Designing a minibinder against a bacterial MABP domain-containing protein

A tyrosine on a loop is the landmark of this site on a bacterial MABP domain-containing protein. Nearby, a strand near the target's C-terminus offers its backbone for pairing. Every structure and binding effect described here is computed, not measured.

Target sequence: MATPIQQLTNQVDDNPGPKYQPPWDFLPVDTNTGVGGKYIYIGYISGDSNPVTSINFVAYSQAQANPPSGWSWTGQDLKQGAGGKFIYMIWKNGEPGKQPISALQLLVTNQPSPPYIAGYEAINQDLNQGAGGPYIWPYYSTTVQMQAKAEAILVKE

Starting binder, 65 residues: MNTLEIKFNGDLYKLADEIVKKFPKFKFKYEIIDGKLILYSQSFSQLREILESLSKKYILIKFKQ

Structure prediction before any mutation:
């Protein structure tokens, strides 16, 4: 069984990241990829305490003060400082009868609709809507385990 | 499993031993293959913490996630 995602957040910075911010892990894709503005990353904590059971992304022509009724959010516009729509990540935890979400990913592509990715469900909301960059399609899974991969080069004096 | 690949200009086996001794309560595995030290963990945050600690002693010249 894949370990669920139990918490979600955003990291916002003037410089490229994602920056080290324990206890959070981050998706490597800036939601403002290709369009300027702030560098914005989706962060998560994996665990089965009150797991996330729904994730969506919603776009508006104007900034919003509150999430849609019944949804959680950080209130972070994923397009801050860029053009286009105001776009927010929203989620729910612990919904009865729903399978926990275990993975989330963002695909940067030139394809105007989200291509199929095995083991994932596409969310049909481009995170660059109206901003003039590449398409950024979100996907979630209830079966795939989050796996982060990183590379580093260290040099001793 | 989450992974962190480390290239290092020194002795990779000594580096791995240093990590094991400094983080005895972290649950991770490692392999040394193709001139790289590869760390595996169910917690990417712990792998990032290891890298942060190493970066205080060594020079981090590239990080890519």
């Amino acid at each position: 069984m894949a370990t669920p995602i139990q918490q979600l957040t955003n990291q916002v910075d003037d410089n490229p990241g994602p920056k080290y911010q324990p206890p959070w892990d981050f998706l490597p894709v800036d939601t403002n990829t290709g369009v300027g503005g702030k560098y914005i990353y989706i962060g998560y904590i994996s665990g089965d305490s009150n797991p996330v059971t729904s994730i969506n992304f919603v776009a508006y022509s104007q900034a919003q003060a509150n999430p849609p009724s019944g949804w959680s959010w950080t209130g972070q516009d994923l397009k801050q400082g860029a053009g286009g729509k105001f776009i927010y990540m929203i989620w729910k935890n612990g919904e009865p009868g729903k399978q926990p979400i275990s993975a989330l990913q963002l695909l940067v592509t030139n394809q105007p609709s989200p291509p199929y990715i095995a083991g994932y469900e596409a969310i049909n909301q481009d995170l660059n809507q109206g901003a003039g960059g590449p398409y950024i399609w979100p996907y979630y899974s209830t079966t795939v385990q989050m796996q982060a991969k990183a590379e580093a080069i260290l040099v001793k004096e | 499993m989450n992974t962190l690949e480390i290239k290092f200009n020194g002795d990779l086996y000594k580096l791995a031993d240093e990590i094991v001794k400094k983080f005895p309560k972290f649950k991770f595995k490692y392999e040394i293959i193709d001139g790289k030290l590869i760390l595996y963990s169910q917690s990417f945050s712990q792998l990032r913490e290891i890298l942060e600690s190493l970066s205080k002693k060594y020079i981090l010249i590239k990080f890519k996630q």

The binder's first and fourth strands flank the target's strand, Ala148 to Val155, while its second helix meets the loop carrying Tyr20 and Asp25. Each round mutates the best design so far and is judged against it. Mutated residues are always the binder's, and the residues they touch are the target's.

Q: Round 1 changes phenylalanine 8 to glycine, in the first strand, where the ring rests on Leu154 and Lys156. Is affinity predicted to rise or fall?

A: It falls sharply, and no reliable complex emerges. Glycine probably both uncovers Leu154 and loosens the strand.

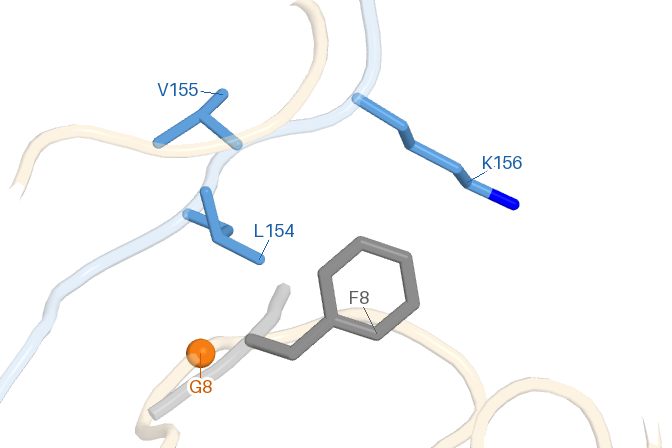
Phenylalanine 8 to glycine near Leu154 and Lys156, with the old side chain gray, the new one orange and target residues blue. Only one of the repeated predictions is pictured each time, with dashes for its possible hydrogen bonds; the discussion ignores those that don't recur across predictions.

Q: Round 2 changes lysine 7 to tyrosine. This first-strand lysine pairs with the backbone of Ala152 and Leu154 and touches Ile153. Is it correct to expect the variant to outperform the starting design?

A: Correct; it is predicted to bind better and is carried forward. Tyrosine keeps the same contacts, so they do not explain the gain, though its preference for strands may help.

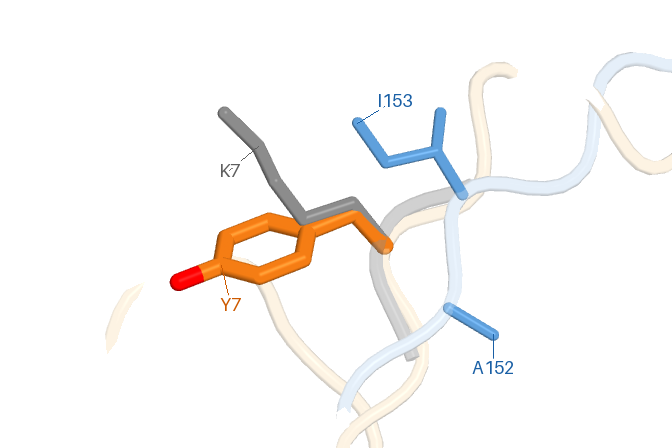
Lysine 7 to tyrosine, beside Ala152 and Ile153.

Q: Round 3 changes phenylalanine 44 to tyrosine, in the second helix, against Asp25, Ala148 and Ala150. True or false: predicted binding is weaker.

A: True, much weaker, with no dependable binding geometry. In this sequence context, the added hydroxyl may be hard to accommodate.

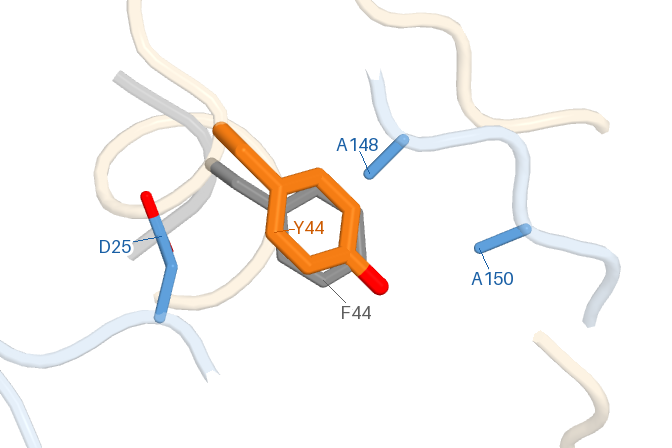
Phenylalanine 44 to tyrosine, near Asp25, Ala148 and Ala150.

Q: Round 4 changes tyrosine 7 to tryptophan, at the strand position touching Ile153. Does the variant gain or lose computed affinity?

A: It loses a great deal and finds no convincing placement. The larger ring may fit poorly here.

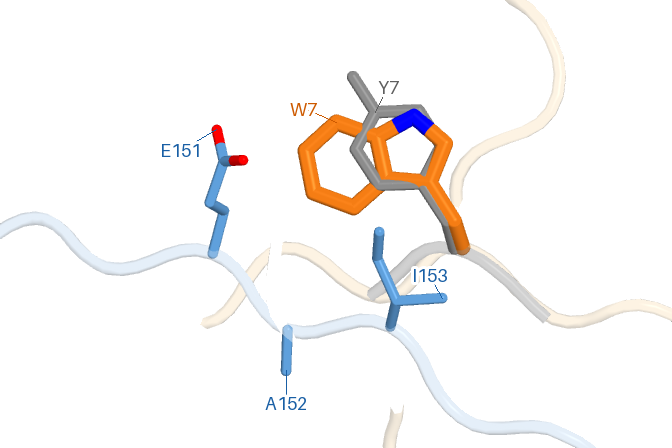
Tyrosine 7 to tryptophan, alongside Glu151, Ala152 and Ile153.

Q: Round 5 changes glutamate 49 to leucine. This second-helix glutamate lies against Tyr20 and hydrogen-bonds to it. Is it correct that the variant is predicted to outperform the best design so far?

A: Incorrect; it underperforms badly. Leucine still touches Tyr20, but the hydrogen bond disappears, and the binder's Phe44 leaves Asp25. Nonpolar contact alone seems insufficient.

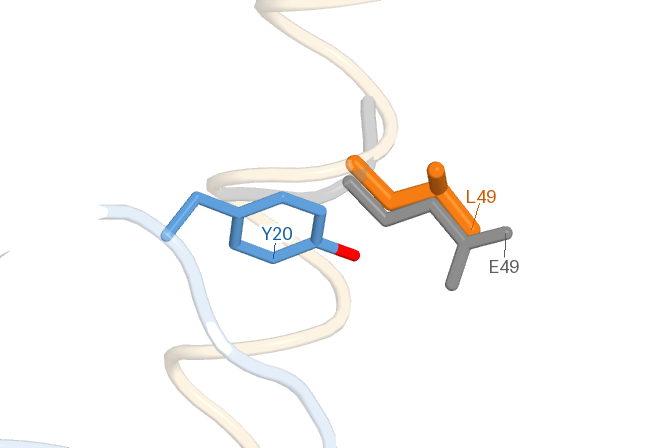
Glutamate 49 to leucine, next to Tyr20.

Q: Round 6 changes glycine 10 to alanine, in a loop grazing Lys156, and serine 55 to proline, in the second helix just reaching Leu154. True or false: the modelled binding is looser.

A: True, far looser, and the binder has no clear position. Proline may disrupt the helix, or the loop may need glycine's flexibility.

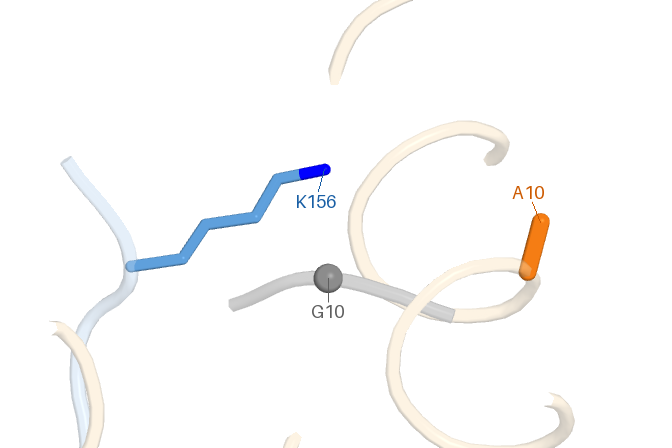
Glycine 10 to alanine, near Lys156.

Q: Round 7 changes asparagine 9 to glutamate. This loop asparagine contacts Val155 and Lys156 and hydrogen-bonds to the latter's backbone. Is affinity expected to improve or decline?

A: It declines steeply. Glutamate keeps Val155 and pairs with the Leu154 backbone but loses Lys156. Its side chain cannot donate a hydrogen bond as asparagine's can, which may be the cause.

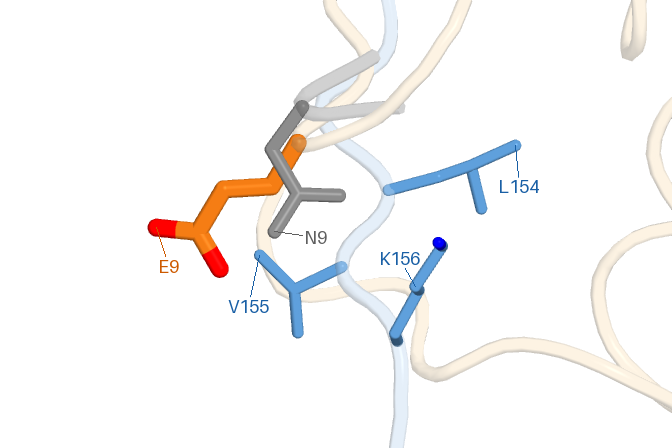
Asparagine 9 to glutamate, by Leu154, Val155 and Lys156.

Q: Round 8 changes isoleucine 6 to lysine, glutamate 52 to methionine and lysine 64 to isoleucine. Respectively, these touch Leu154 from the first strand, touch Tyr20 from the second helix and pair with Glu151 from the fourth strand. Is it correct to predict an improvement?

A: Incorrect; the variant does far worse, yielding no trustworthy complex. A charge against nonpolar Leu154 is one suspect, but no mutation is isolated.

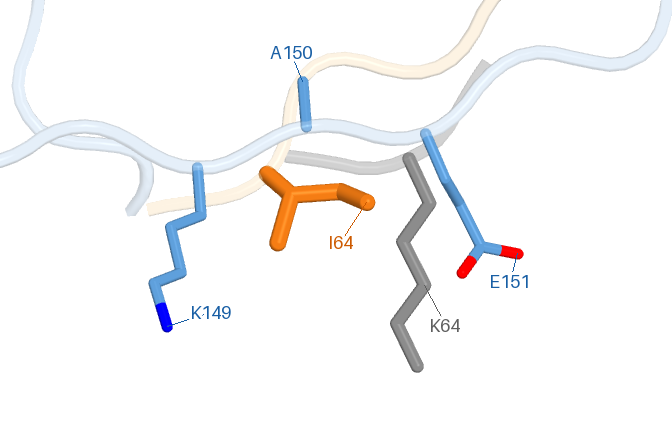
Lysine 64 to isoleucine, near Lys149, Ala150 and Glu151.

Q: Round 9 changes arginine 48 to lysine, where the second helix leans on Tyr20. True or false: the variant is predicted to bind less tightly.

A: True. Lysine leaves Tyr20 and only brushes Trp24 and Asp25, while the binder's Gln65 loses Pro28. The charge is unchanged, so arginine's reach and flat tip probably matter.

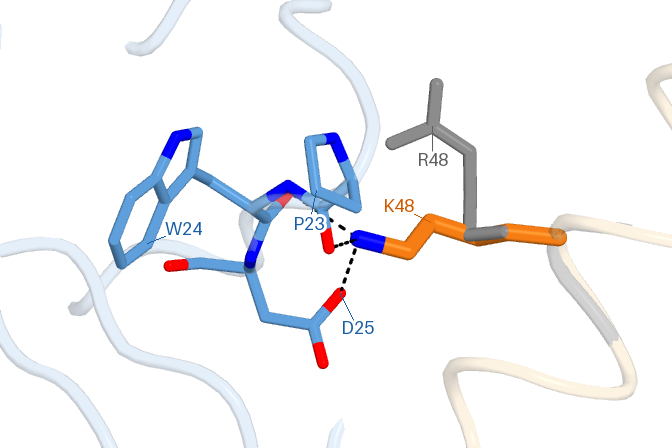
Arginine 48 to lysine, with Pro23, Trp24 and Asp25.

Q: Round 10 changes tyrosine 7 to phenylalanine, beside Ile153, and leucine 60 to isoleucine, in the fourth strand against Leu154. Does computed affinity go up or down?

A: Far down, leaving the binding mode uncertain. Either the missing hydroxyl or the altered branching could be responsible.

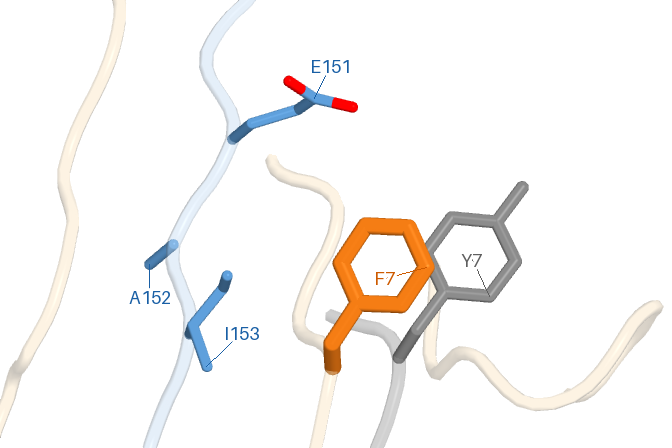
Tyrosine 7 to phenylalanine, beside Glu151, Ala152 and Ile153.

Q: Round 11 changes glutamate 5 to lysine and asparagine 9 to glutamate. The first-strand glutamate sits against the like-charged Glu151, and the asparagine holds Lys156. Is it correct that this pair beats the best design so far in the prediction?

A: Incorrect; it falls short, though by less than the position 9 mutation alone. Lys156 is again released, but lysine 5 keeps its backbone pairing and removes the repulsion with Glu151, which plausibly offsets some damage.

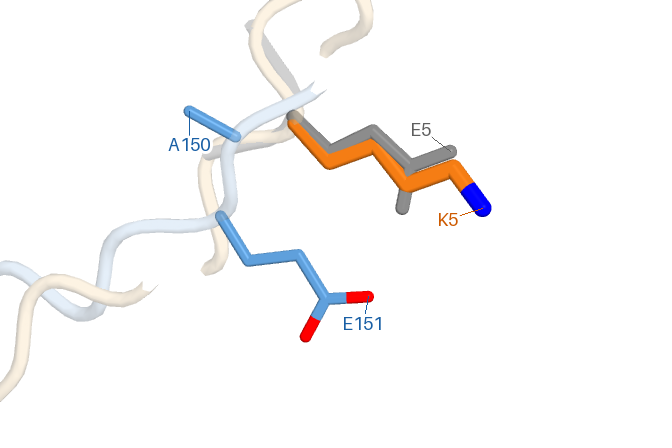
Glutamate 5 to lysine, next to Ala150 and Glu151.

Q: Round 12 changes asparagine 2 to tryptophan, leucine 4 to phenylalanine and lysine 64 to isoleucine. In the first strand, the asparagine hydrogen-bonds to the Ala148 backbone and the leucine touches Ala150 and Glu151; the lysine pairs with Glu151. True or false: expected binding weakens.

A: True, greatly, and no credible arrangement results. The new rings may crowd the strand, although the mutations cannot be separated.

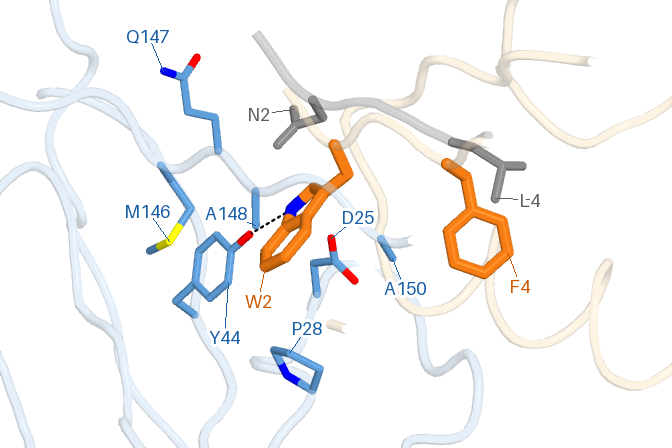
Asparagine 2 to tryptophan and leucine 4 to phenylalanine, near the target's Gln147, Ala148 and Ala150.

Q: Round 13 changes glycine 10 to glutamate, leucine 51 to valine and isoleucine 61 to leucine. The glycine skims Lys156, the helical leucine covers Ala152 and Leu154, and the fourth-strand isoleucine contacts Ile153 and Val155. Is predicted affinity gained or lost?

A: Much is lost, with no well-defined complex. Any of the three could be responsible, though replacing glycine 10 was also part of the round 6 setback.

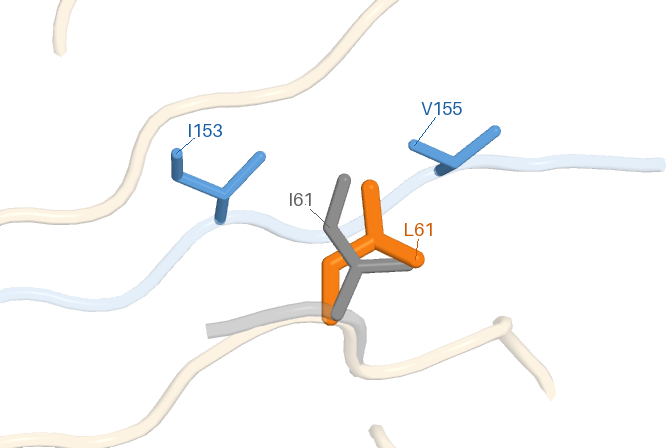
Isoleucine 61 to leucine, against Ile153 and Val155.

Q: Round 14 changes phenylalanine 44 to tyrosine, isoleucine 61 to lysine and lysine 64 to isoleucine. The ring meets Asp25, Ala148 and Ala150, the isoleucine meets Ile153 and Val155, and the lysine pairs with Glu151. Is it correct to expect stronger binding?

A: Correct; predicted binding is far stronger, and all three mutations are kept. Tyrosine now reaches Pro18 and Pro28, retains Ala148 and hydrogen-bonds to Asp25 through its own backbone. Positions 61 and 64 keep their contacts. The binder's Phe26 and Ser45 pick up Tyr20 as its Arg48 and Glu52 let go.

Rings often pack well on prolines, yet this tyrosine did badly alone. The benefit appears to depend on the accompanying mutations, and none can take sole credit.

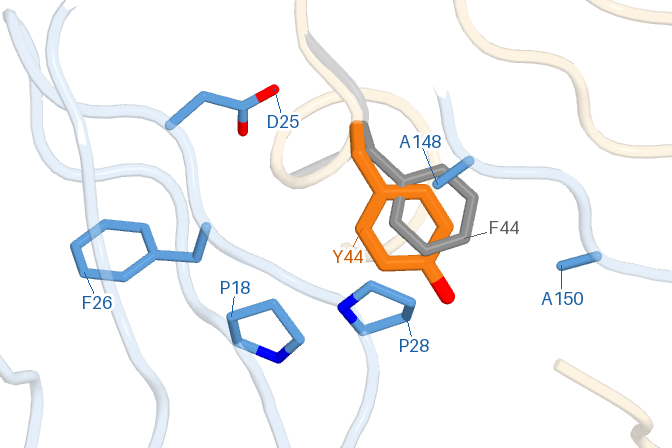
Phenylalanine 44 to tyrosine, among Pro18, Asp25, Pro28 and Ala148.

Q: Round 15 changes lysine 61 to leucine and phenylalanine 63 to arginine, fourth-strand residues touching Ile153 and Val155, and Ala150, respectively. True or false: the variant is modelled as the weaker binder.

A: True, by a wide margin, and its placement is unreliable. Arginine may be unwelcome beside nonpolar Ala150, but leucine 61 has now appeared in two poor variants.

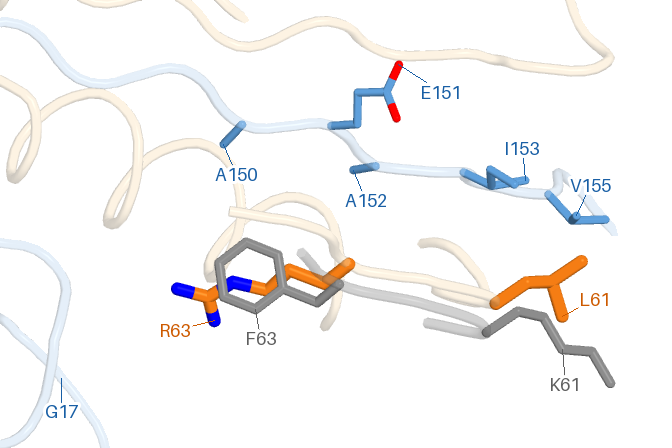
Lysine 61 to leucine and phenylalanine 63 to arginine, along Ala150, Ile153 and Val155.

Q: Round 16 changes glutamate 49 to lysine. The glutamate rests on Tyr20 and hydrogen-bonds to its backbone. Does computed affinity strengthen or weaken?

A: It weakens. Lysine still touches Tyr20, and new hydrogen bonds form elsewhere, but the binder's Tyr44 slips off both prolines. Like leucine, lysine loses the hydrogen bond to Tyr20, suggesting that this position needs an acceptor.

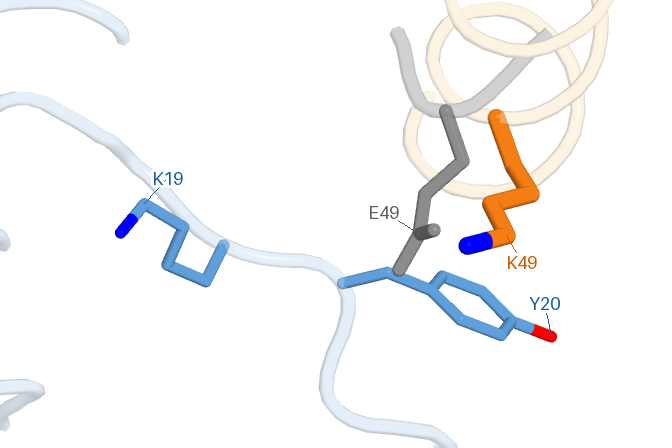
Glutamate 49 to lysine, beside Lys19 and Tyr20.

Q: Round 17 changes isoleucine 59 to lysine and phenylalanine 63 to valine, both in the fourth strand. The isoleucine pairs with Val155 and touches Glu157, and the phenylalanine lies on Ala150. Is it correct that the variant is predicted to outperform the best design so far?

A: Correct, and both mutations stay. Lysine keeps its contacts and adds a salt bridge to Glu157. Valine hardly reaches Glu151 and Ala152, while the binder's Tyr44 takes over Ala150; its Tyr7 loses Ile153 and its Leu51 loses Leu154. The salt bridge is a plausible contributor, but neither mutation is tested alone.

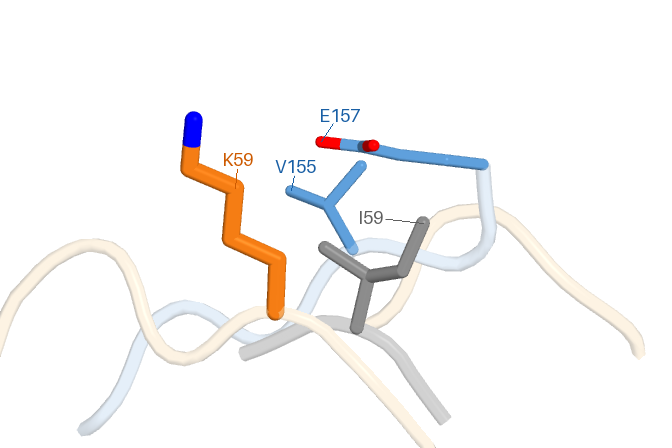
Isoleucine 59 to lysine, by Val155 and Glu157.

The round 17 design is the best overall, predicted to bind far better than the start through a confidently modelled interface. It carries the new Tyr7, Tyr44, Lys59, Lys61, Val63 and Ile64.

Final binder: MNTLEIYFNGDLYKLADEIVKKFPKFKFKYEIIDGKLILYSQSYSQLREILESLSKKYKLKKVIQ

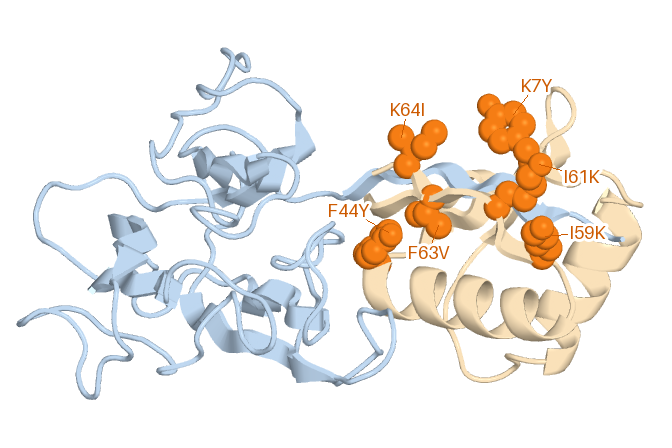
The final complex, with the target pale blue, the binder pale orange and mutated side chains as orange spheres.

What does this target want? The predictions favor backbone pairing along both sides of its strand, with nonpolar cover for Leu154 from the binder's Ile6, Phe8 and Leu60. They favor tyrosine at binder position 7 and asparagine at 9, holding the target's Lys156. On the helix, they favor arginine at 48, which ends up against the target's Gly17 and Pro18, and glutamate at 49, hydrogen-bonding to its Tyr20.

Other preferences come as sets: the binder's Tyr44, against the target's prolines, with Lys61 and Ile64; and its Lys59, facing the target's Glu157, with Val63. The predictions discourage stripping the ring from position 8, enlarging position 7 to tryptophan and giving up the hydrogen bonds at 9 and 49. Less certainly, they argue against replacing the binder's Gly10 or placing leucine at 61.